# Nanobody mutations at the surface of a Paenibacillus DUF3024 protein

A loop tryptophan marked the site on the target, a DUF3024 domain-containing protein from Paenibacillus, alongside acidic residues and a hydrophobic patch. All structures and changes in binding were predicted by computation, and none was confirmed by measurement.

Target sequence: MDDFTKKRIQKIMDNYTQNAVPEHVKSQMKVNYKIRGNHVTLIEERQAFRSEQWVEMPVAQFRLDEKAWKIYWQDSKGRWHFIDDIEPNEDFETQLKIVDEGHNGMFWG

Starting nanobody (VHH): QVQLVESGGGLVRPGGSLRLSCAASGSTFGIRSMGWYRQAPGKQRELVARISSRGNIDYADSVKGRFTISRDNAKNAVYLQMNSLKPEDTAVYYCNAWKGVLTVKDYWGQGTQVTVSS

Backbone model:
């Protein structure tokens, strides 16, 4: 993606991940993101069993294809799959809201 | 719009047991964490136990080994099994659930009274 779009996505995702988890839950989980090319990966972090180390668990991946953002989920083998019943959308924040709400049960567990 | 209803509170002698239940209804898809908080008179509300949708569990130090939280995803319910109860456990116990940040995200029940007394 171009530098203007990347900076806009960075601003949106910085704000989202700073506020994604209520204060009283932050001991249990954190949210982060990574950008690679046209891919924005939303990541849940939780403490590993019997450890103070945080483990990263991918939640969703947003892929910019032409002018629309498509939403992908990751299977147990680490493979990403397009979600057919979620319409691609030019507005990234619309797609982020779909994943944030998790109303079809796919993302946050 | 998530509604939480607690049940299972009551009066019990020290050393006794109670099982609290919390049922969620309404727009329950995407609930990321559910748990129990308690508040005794004149004290701040404190965490007792919580469980994430991925099964990560966190307990207050004061209840470890005595309380067990569990979750029934099919019923959108959480349970708190409270064993070896002490007078210090006397409080109103509140169910909590949270989901996304970009919408209304943090829901609380009305509370259920637990009294541990001789």
């Amino acid at each position: 993606m171009d530098d203007f779009t990347k900076k806009r996505i960075q601003k949106i995702m910085d704000n989202y991940t700073q506020n994604a988890v209520p204060e009283h839950v932050k001991s249990q989980m954190k949210v982060n993101y990574k950008i690679r090319g046209n891919h924005v990966t939303l990541i849940e972090e939780r403490q590993a069993f019997r450890s103070e180390q945080w483990v990263e668990m991918p939640v969703a991946q947003f892929r910019l294809d032409e002018k629309a953002w498509k939403i992908y989920w990751q299977d147990s083998k680490g493979r990403w799959h397009f979600i057919d019943d979620i319409e691609p959308n030019e507005d990234f924040e619309t797609q982020l809201k779909i994943v944030d709400e998790g109303h079809n049960g796919m993302f946050w567990g | 719009q998530v509604q939480l209803v607690e049940s299972g509170g009551g009066l019990v002698r020290p050393g006794g047991s109670l099982r609290l239940s919390c049922a969620a209804s309404g727009s329950t898809f995407g609930i990321r964490s559910m748990g129990w908080y308690r508040q005794a008179p004149g004290k701040q509300r404190e965490l007792v136990a919580r469980i994430s949708s991925r099964g990560n569990i966190d307990y207050a130090d004061s209840v470890k080994g005595r309380f067990t939280i569990s979750r029934d995803n099919a019923k959108n319910a959480v349970y708190l099994q409270m064993n070896s109860l002490k007078p210090e456990d006397t409080a109103v116990y509140y169910c909590n659930a949270w989901k996304g940040v970009l919408t209304v995200k943090d829901y609380w029940g009305q509370g259920t009274q637990v009294t541990v007394s001789s």

Numbering is sequential along each chain. Mutations were made in the binder, and each design was built on and compared with the best one so far, called the reference.

## CDR1 and the hydrophobic patch

For R32F+W98Q, predicted binding deteriorated relative to the starting reference. In CDR1, R32 had formed a salt bridge with target D100, hydrogen-bonded to its backbone and to target Y16, and rested against target W108. In CDR3, W98 had covered target V21, P22, V25 and M29. The variant could not be placed reliably, and the effects of the two mutations could not be separated.

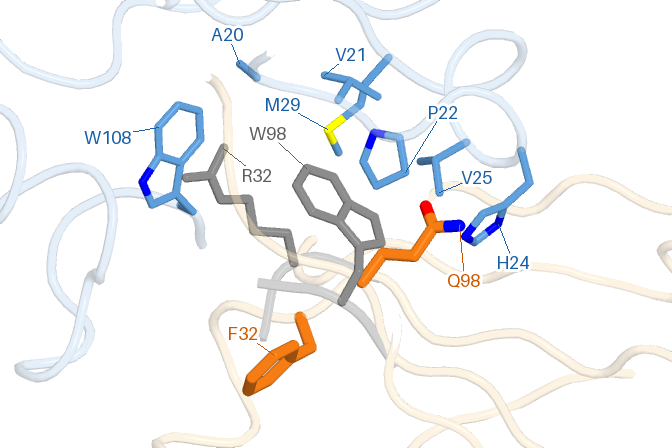
R32F+W98Q laid onto the reference pose, with old side chains gray, new ones orange and target residues, including V21, M29 and W108, blue. Throughout, dashed lines are the polar contacts of just the one model drawn; some don't hold up in repeat predictions, and the text doesn't count them.

With R32L alone, predicted binding went down. No dependable pose emerged, but leucine has neither the charge nor the hydrogen-bond donors that arginine offered target D100 and Y16, which probably explained the loss.

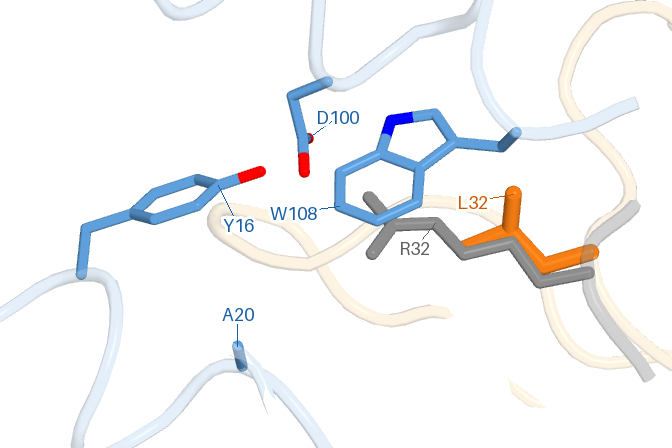
R32L with target Y16, A20, D100 and W108.

## CDR2 and neighboring CDR1 positions

The S33A+N56F design was predicted to bind more strongly than the reference and replaced it. CDR1 position 33 made no persistent target contact as either residue. In CDR2, N56 had only grazed target R46, whereas F56 lay against target R46 and M57. An aromatic ring suits such long side chains, although neither mutation was tested alone.

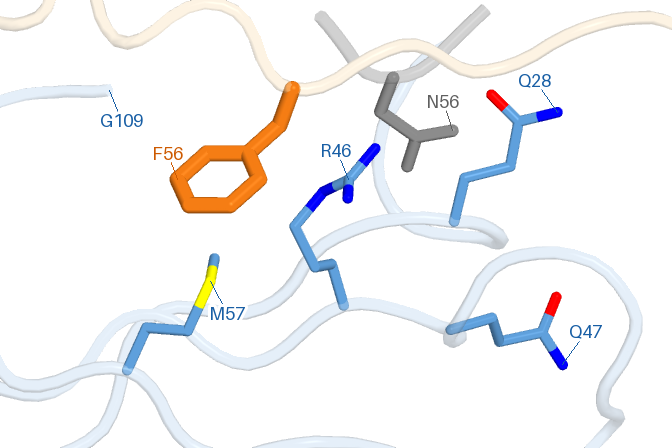
N56F with target Q28, R46 and M57.

Given R54S, the binder would likely bind far worse. R54 in CDR2 had hydrogen-bonded to the backbone of target P58 and F107 and packed against target W108 and G109. Serine was presumably too short to span these partners, though its placement was uncertain.

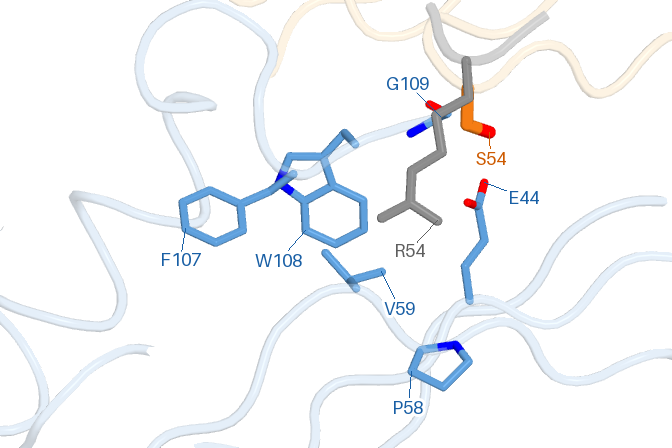
R54S laid onto the reference pose, with target P58, F107, W108 and G109.

One would expect R54L to bind far more weakly than the reference. This design also lacked a reliable pose. Leucine retains aliphatic bulk but cannot donate side-chain hydrogen bonds, suggesting that packing alone could not replace arginine here.

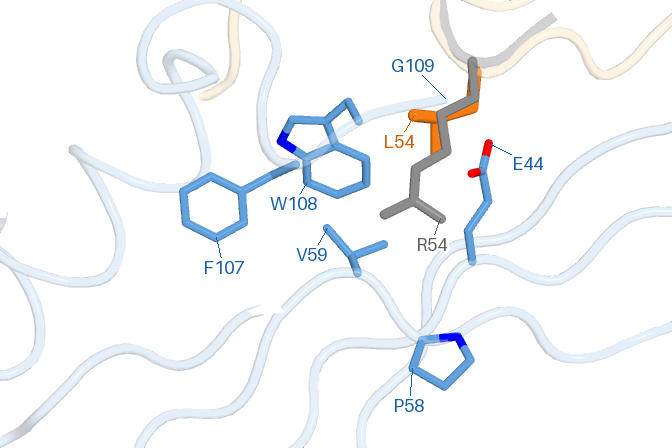
R54L laid onto the reference pose, with target E44, P58, F107 and W108.

For R32V, predicted binding deteriorated sharply. In this reference, R32 had kept its original contacts and also hydrogen-bonded to the backbone of target A20. The new arrangement was unresolved, but valine probably lacked both the reach and the polarity for this network.

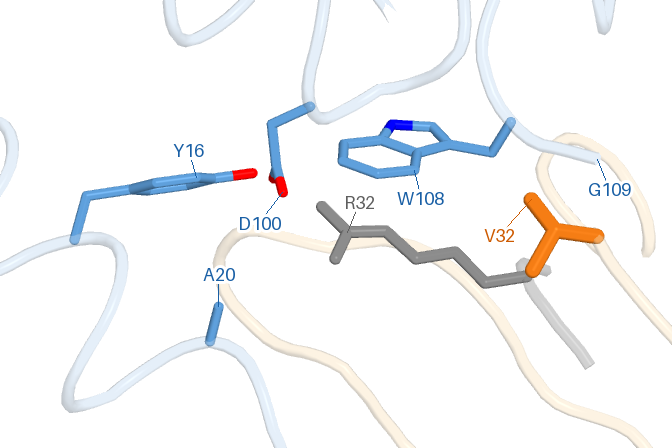
R32V with target Y16, A20, D100 and W108.

With R50I, predicted binding went up, and the mutation was carried forward. R50 in CDR2 had touched target V25 and hydrogen-bonded to target Q28, whereas I50 kept only the V25 contact. Binder L47 and S52 now packed against target Q28 and M29, respectively, and R54 bonded to the target M57 backbone. Binder R32 lost its bond to target A20, F56 its contact with target M57, and binder D58 its salt bridge with target R46. A compact hydrophobic residue may have suited the target valine and let its neighbors settle.

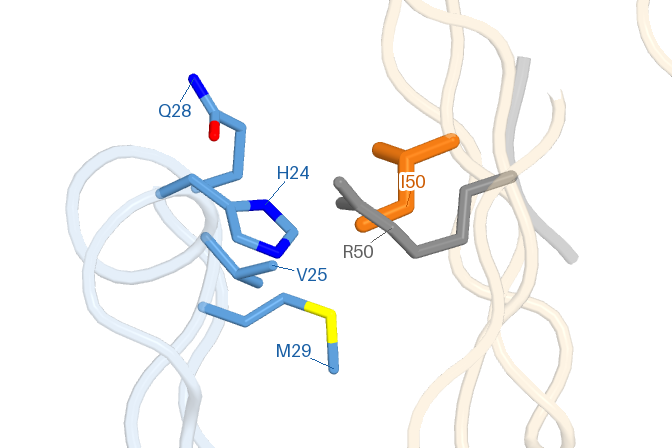
R50I with target H24, V25, Q28 and M29.

The I50A+F56L design had much weaker computed binding than the new reference. I50 had contacted target V25, and F56 had covered target Q28, M29 and R46. Shrinking both plausibly removed hydrophobic packing, but no trustworthy pose was obtained, and neither mutation could be singled out.

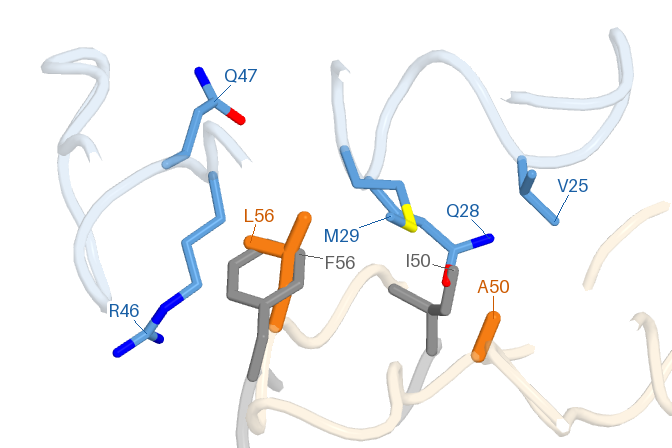
I50A+F56L with target V25, Q28, M29 and R46.

## CDR3 and the adjoining loops

Given T103V, the binder would likely bind about as well as before, so the reference was retained. Neither residue at this CDR3 position held a lasting target contact, consistent with little effect from exchanging a hydroxyl for a methyl group.

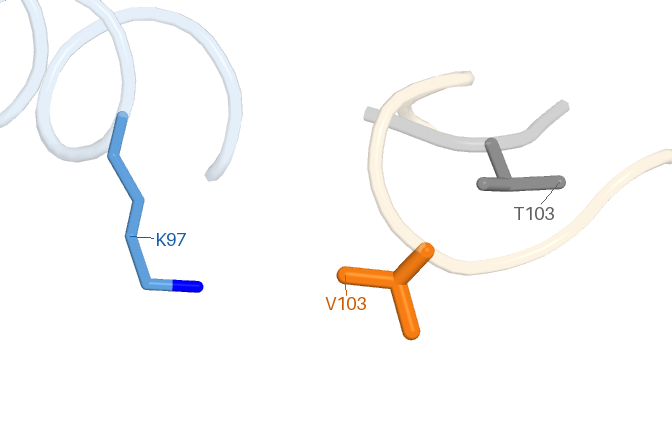
T103V with target K97.

One would expect R54L+N96S to bind far more weakly. Here R54 had formed a salt bridge with target E44, bonded to the backbone of target M57 and P58, and packed against target V59 and W108. N96 in CDR3 had only brushed target H24. The variant had no reliable pose. The earlier R54L result suggested that losing arginine could suffice, leaving the effect of N96S unknown.

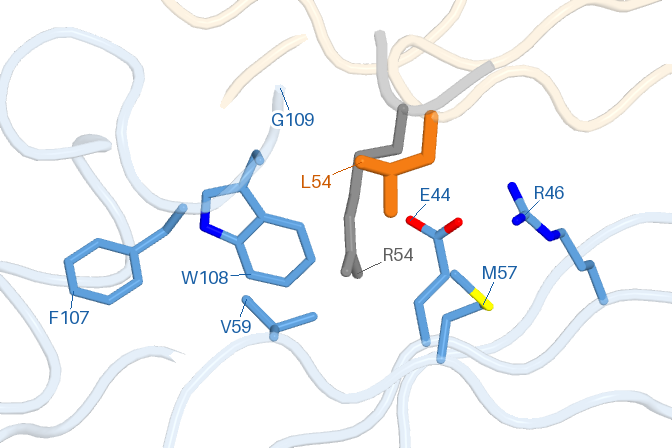
R54L with target E44, M57, V59 and W108.

For F56I, predicted binding deteriorated. Isoleucine kept the contact with target R46 and reached target M57, but gave up target Q28 and M29, while binder R54 lost its bond to the target M57 backbone. The broad phenyl ring appeared to fit this surface better than a branched aliphatic chain.

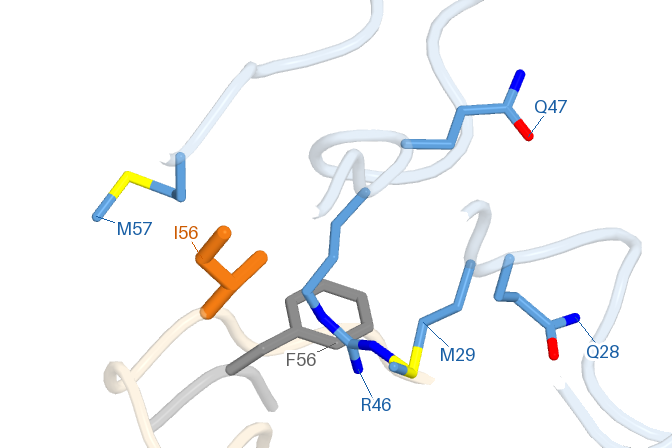
F56I with target Q28, M29, R46 and M57.

With R32I, predicted binding fell steeply. The complex could not be modelled with confidence, but isoleucine cannot reproduce arginine's polar bonds to target Y16 and D100. Together with the phenylalanine, leucine and valine designs, this suggested that hydrophobic bulk beside target W108 was insufficient.

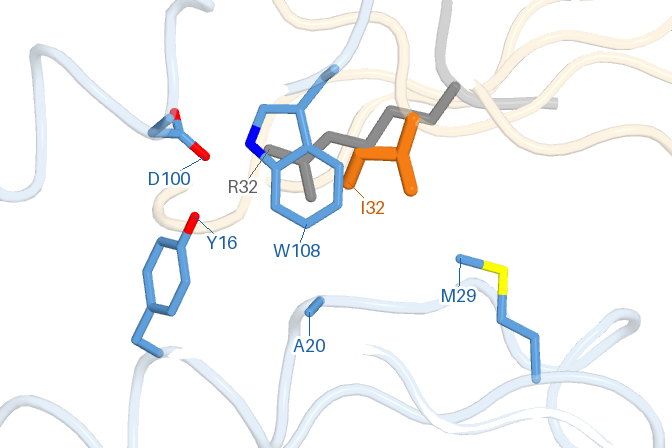
R32I with target Y16, D100 and W108.

The F29Y+D106F design was computed to bind much more weakly than the reference. F29 in CDR1 had leaned on target N104, and D106 in CDR3 had hydrogen-bonded to target H24. Either the added hydroxyl or the exchange of a carboxylate for a ring could have been responsible, and no dependable pose distinguished them.

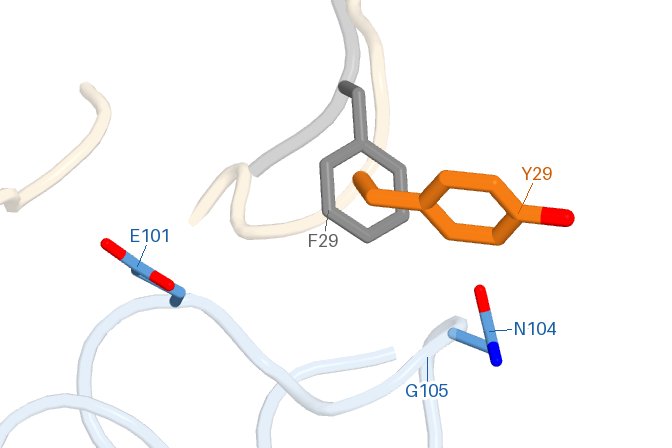
F29Y with target E101, N104 and G105.

Given N96T, the binder would likely bind far worse. N96 had made only marginal contact with target H24, and the variant's placement was uncertain. The contacts did not explain so large a loss.

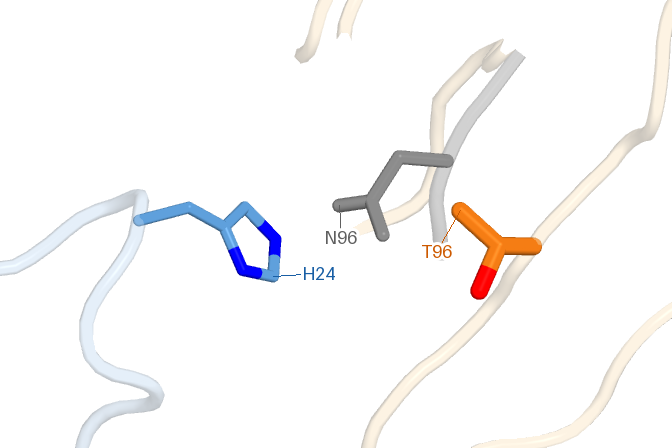
N96T with target H24.

One would expect G100T to bind far more tightly, and this design became the reference. G100 in CDR3 had scarcely reached target D100, whereas T100 packed against target A20 and hydrogen-bonded to its backbone. Threonine offers both a methyl and a hydroxyl group, which probably suited this loop. Binder T103 gained contact with target N19, and the R54 backbone bonded to target R46, although the two positive charges drew close. Binder F29, S52 and R54 lost their respective contacts with target N104, M29 and the M57 backbone.

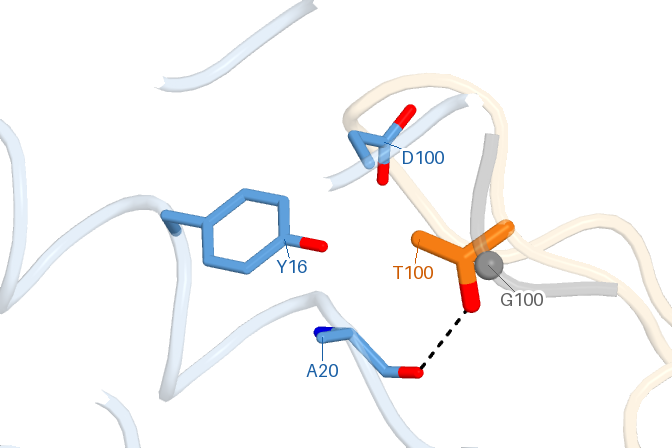
G100T with target Y16, A20 and D100.

For S53N+D106F, predicted binding deteriorated greatly. S53 in CDR2 had hydrogen-bonded to the backbone of target W108, while D106 had bonded to target H24 and touched target P22. No reliable pose was found. Both designs containing D106F fared poorly, which cast suspicion on it without isolating it.

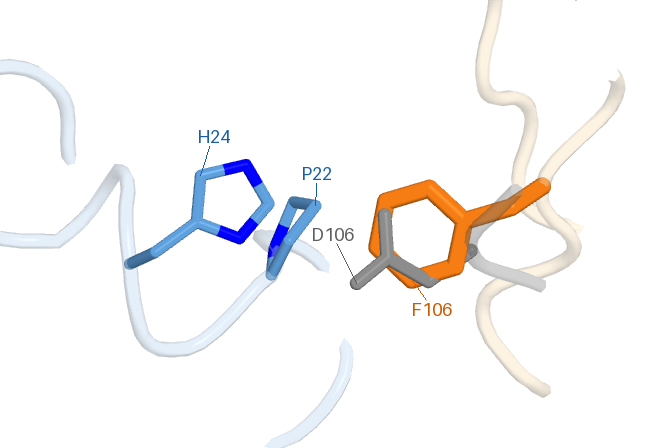
D106F with target P22 and H24.

With W98M, predicted binding dropped sharply. W98 had spanned target V21, P22, V25 and M29. The new contacts could not be established, but methionine is also hydrophobic, so the breadth and rigidity of the indole probably mattered.

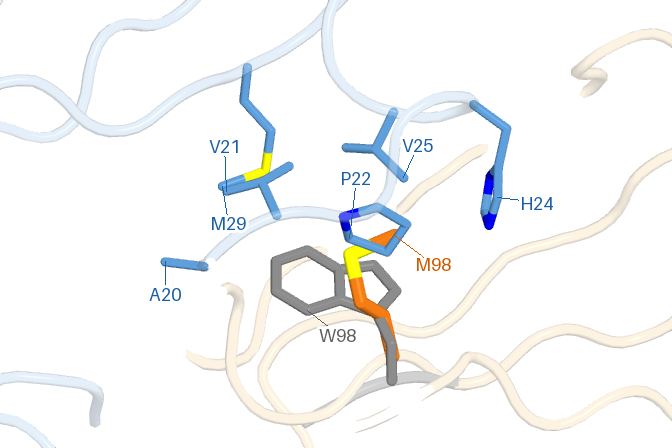
W98M laid onto the reference pose, with target V21, P22, V25 and M29.

## The whole interface

The best design carried S33A+R50I+N56F+G100T. Its interface was modelled with confidence, and it was predicted to bind far better than the starting nanobody.

Final sequence: QVQLVESGGGLVRPGGSLRLSCAASGSTFGIRAMGWYRQAPGKQRELVAIISSRGFIDYADSVKGRFTISRDNAKNAVYLQMNSLKPEDTAVYYCNAWKTVLTVKDYWGQGTQVTVSS

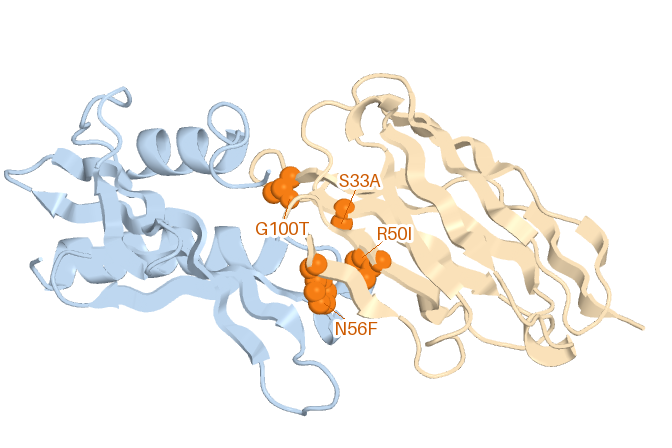
The final complex, with the target pale blue, the binder pale orange and side chains that differ from the start as orange spheres.

The predictions favored two binder arginines that combined charge, reach and hydrogen bonding: R32 facing target Y16 and D100, and R54 facing target E44 and nearby backbone, both resting against target W108. They also favored broad aromatic residues, with W98 over the hydrophobic patch and F56 across target Q28, M29 and R46. A medium-sized hydrophobic residue at position 50 suited target V25, and threonine at position 100 suited target A20. Binder Y37 and D106 retained hydrogen bonds to target H24, as did S53 to the target W108 backbone, although their individual contributions were not isolated.

The predictions disfavored hydrophobic or short replacements for the arginines, nonaromatic residues at positions 56 and 98, threonine at position 96 and, less certainly, phenylalanine at position 106.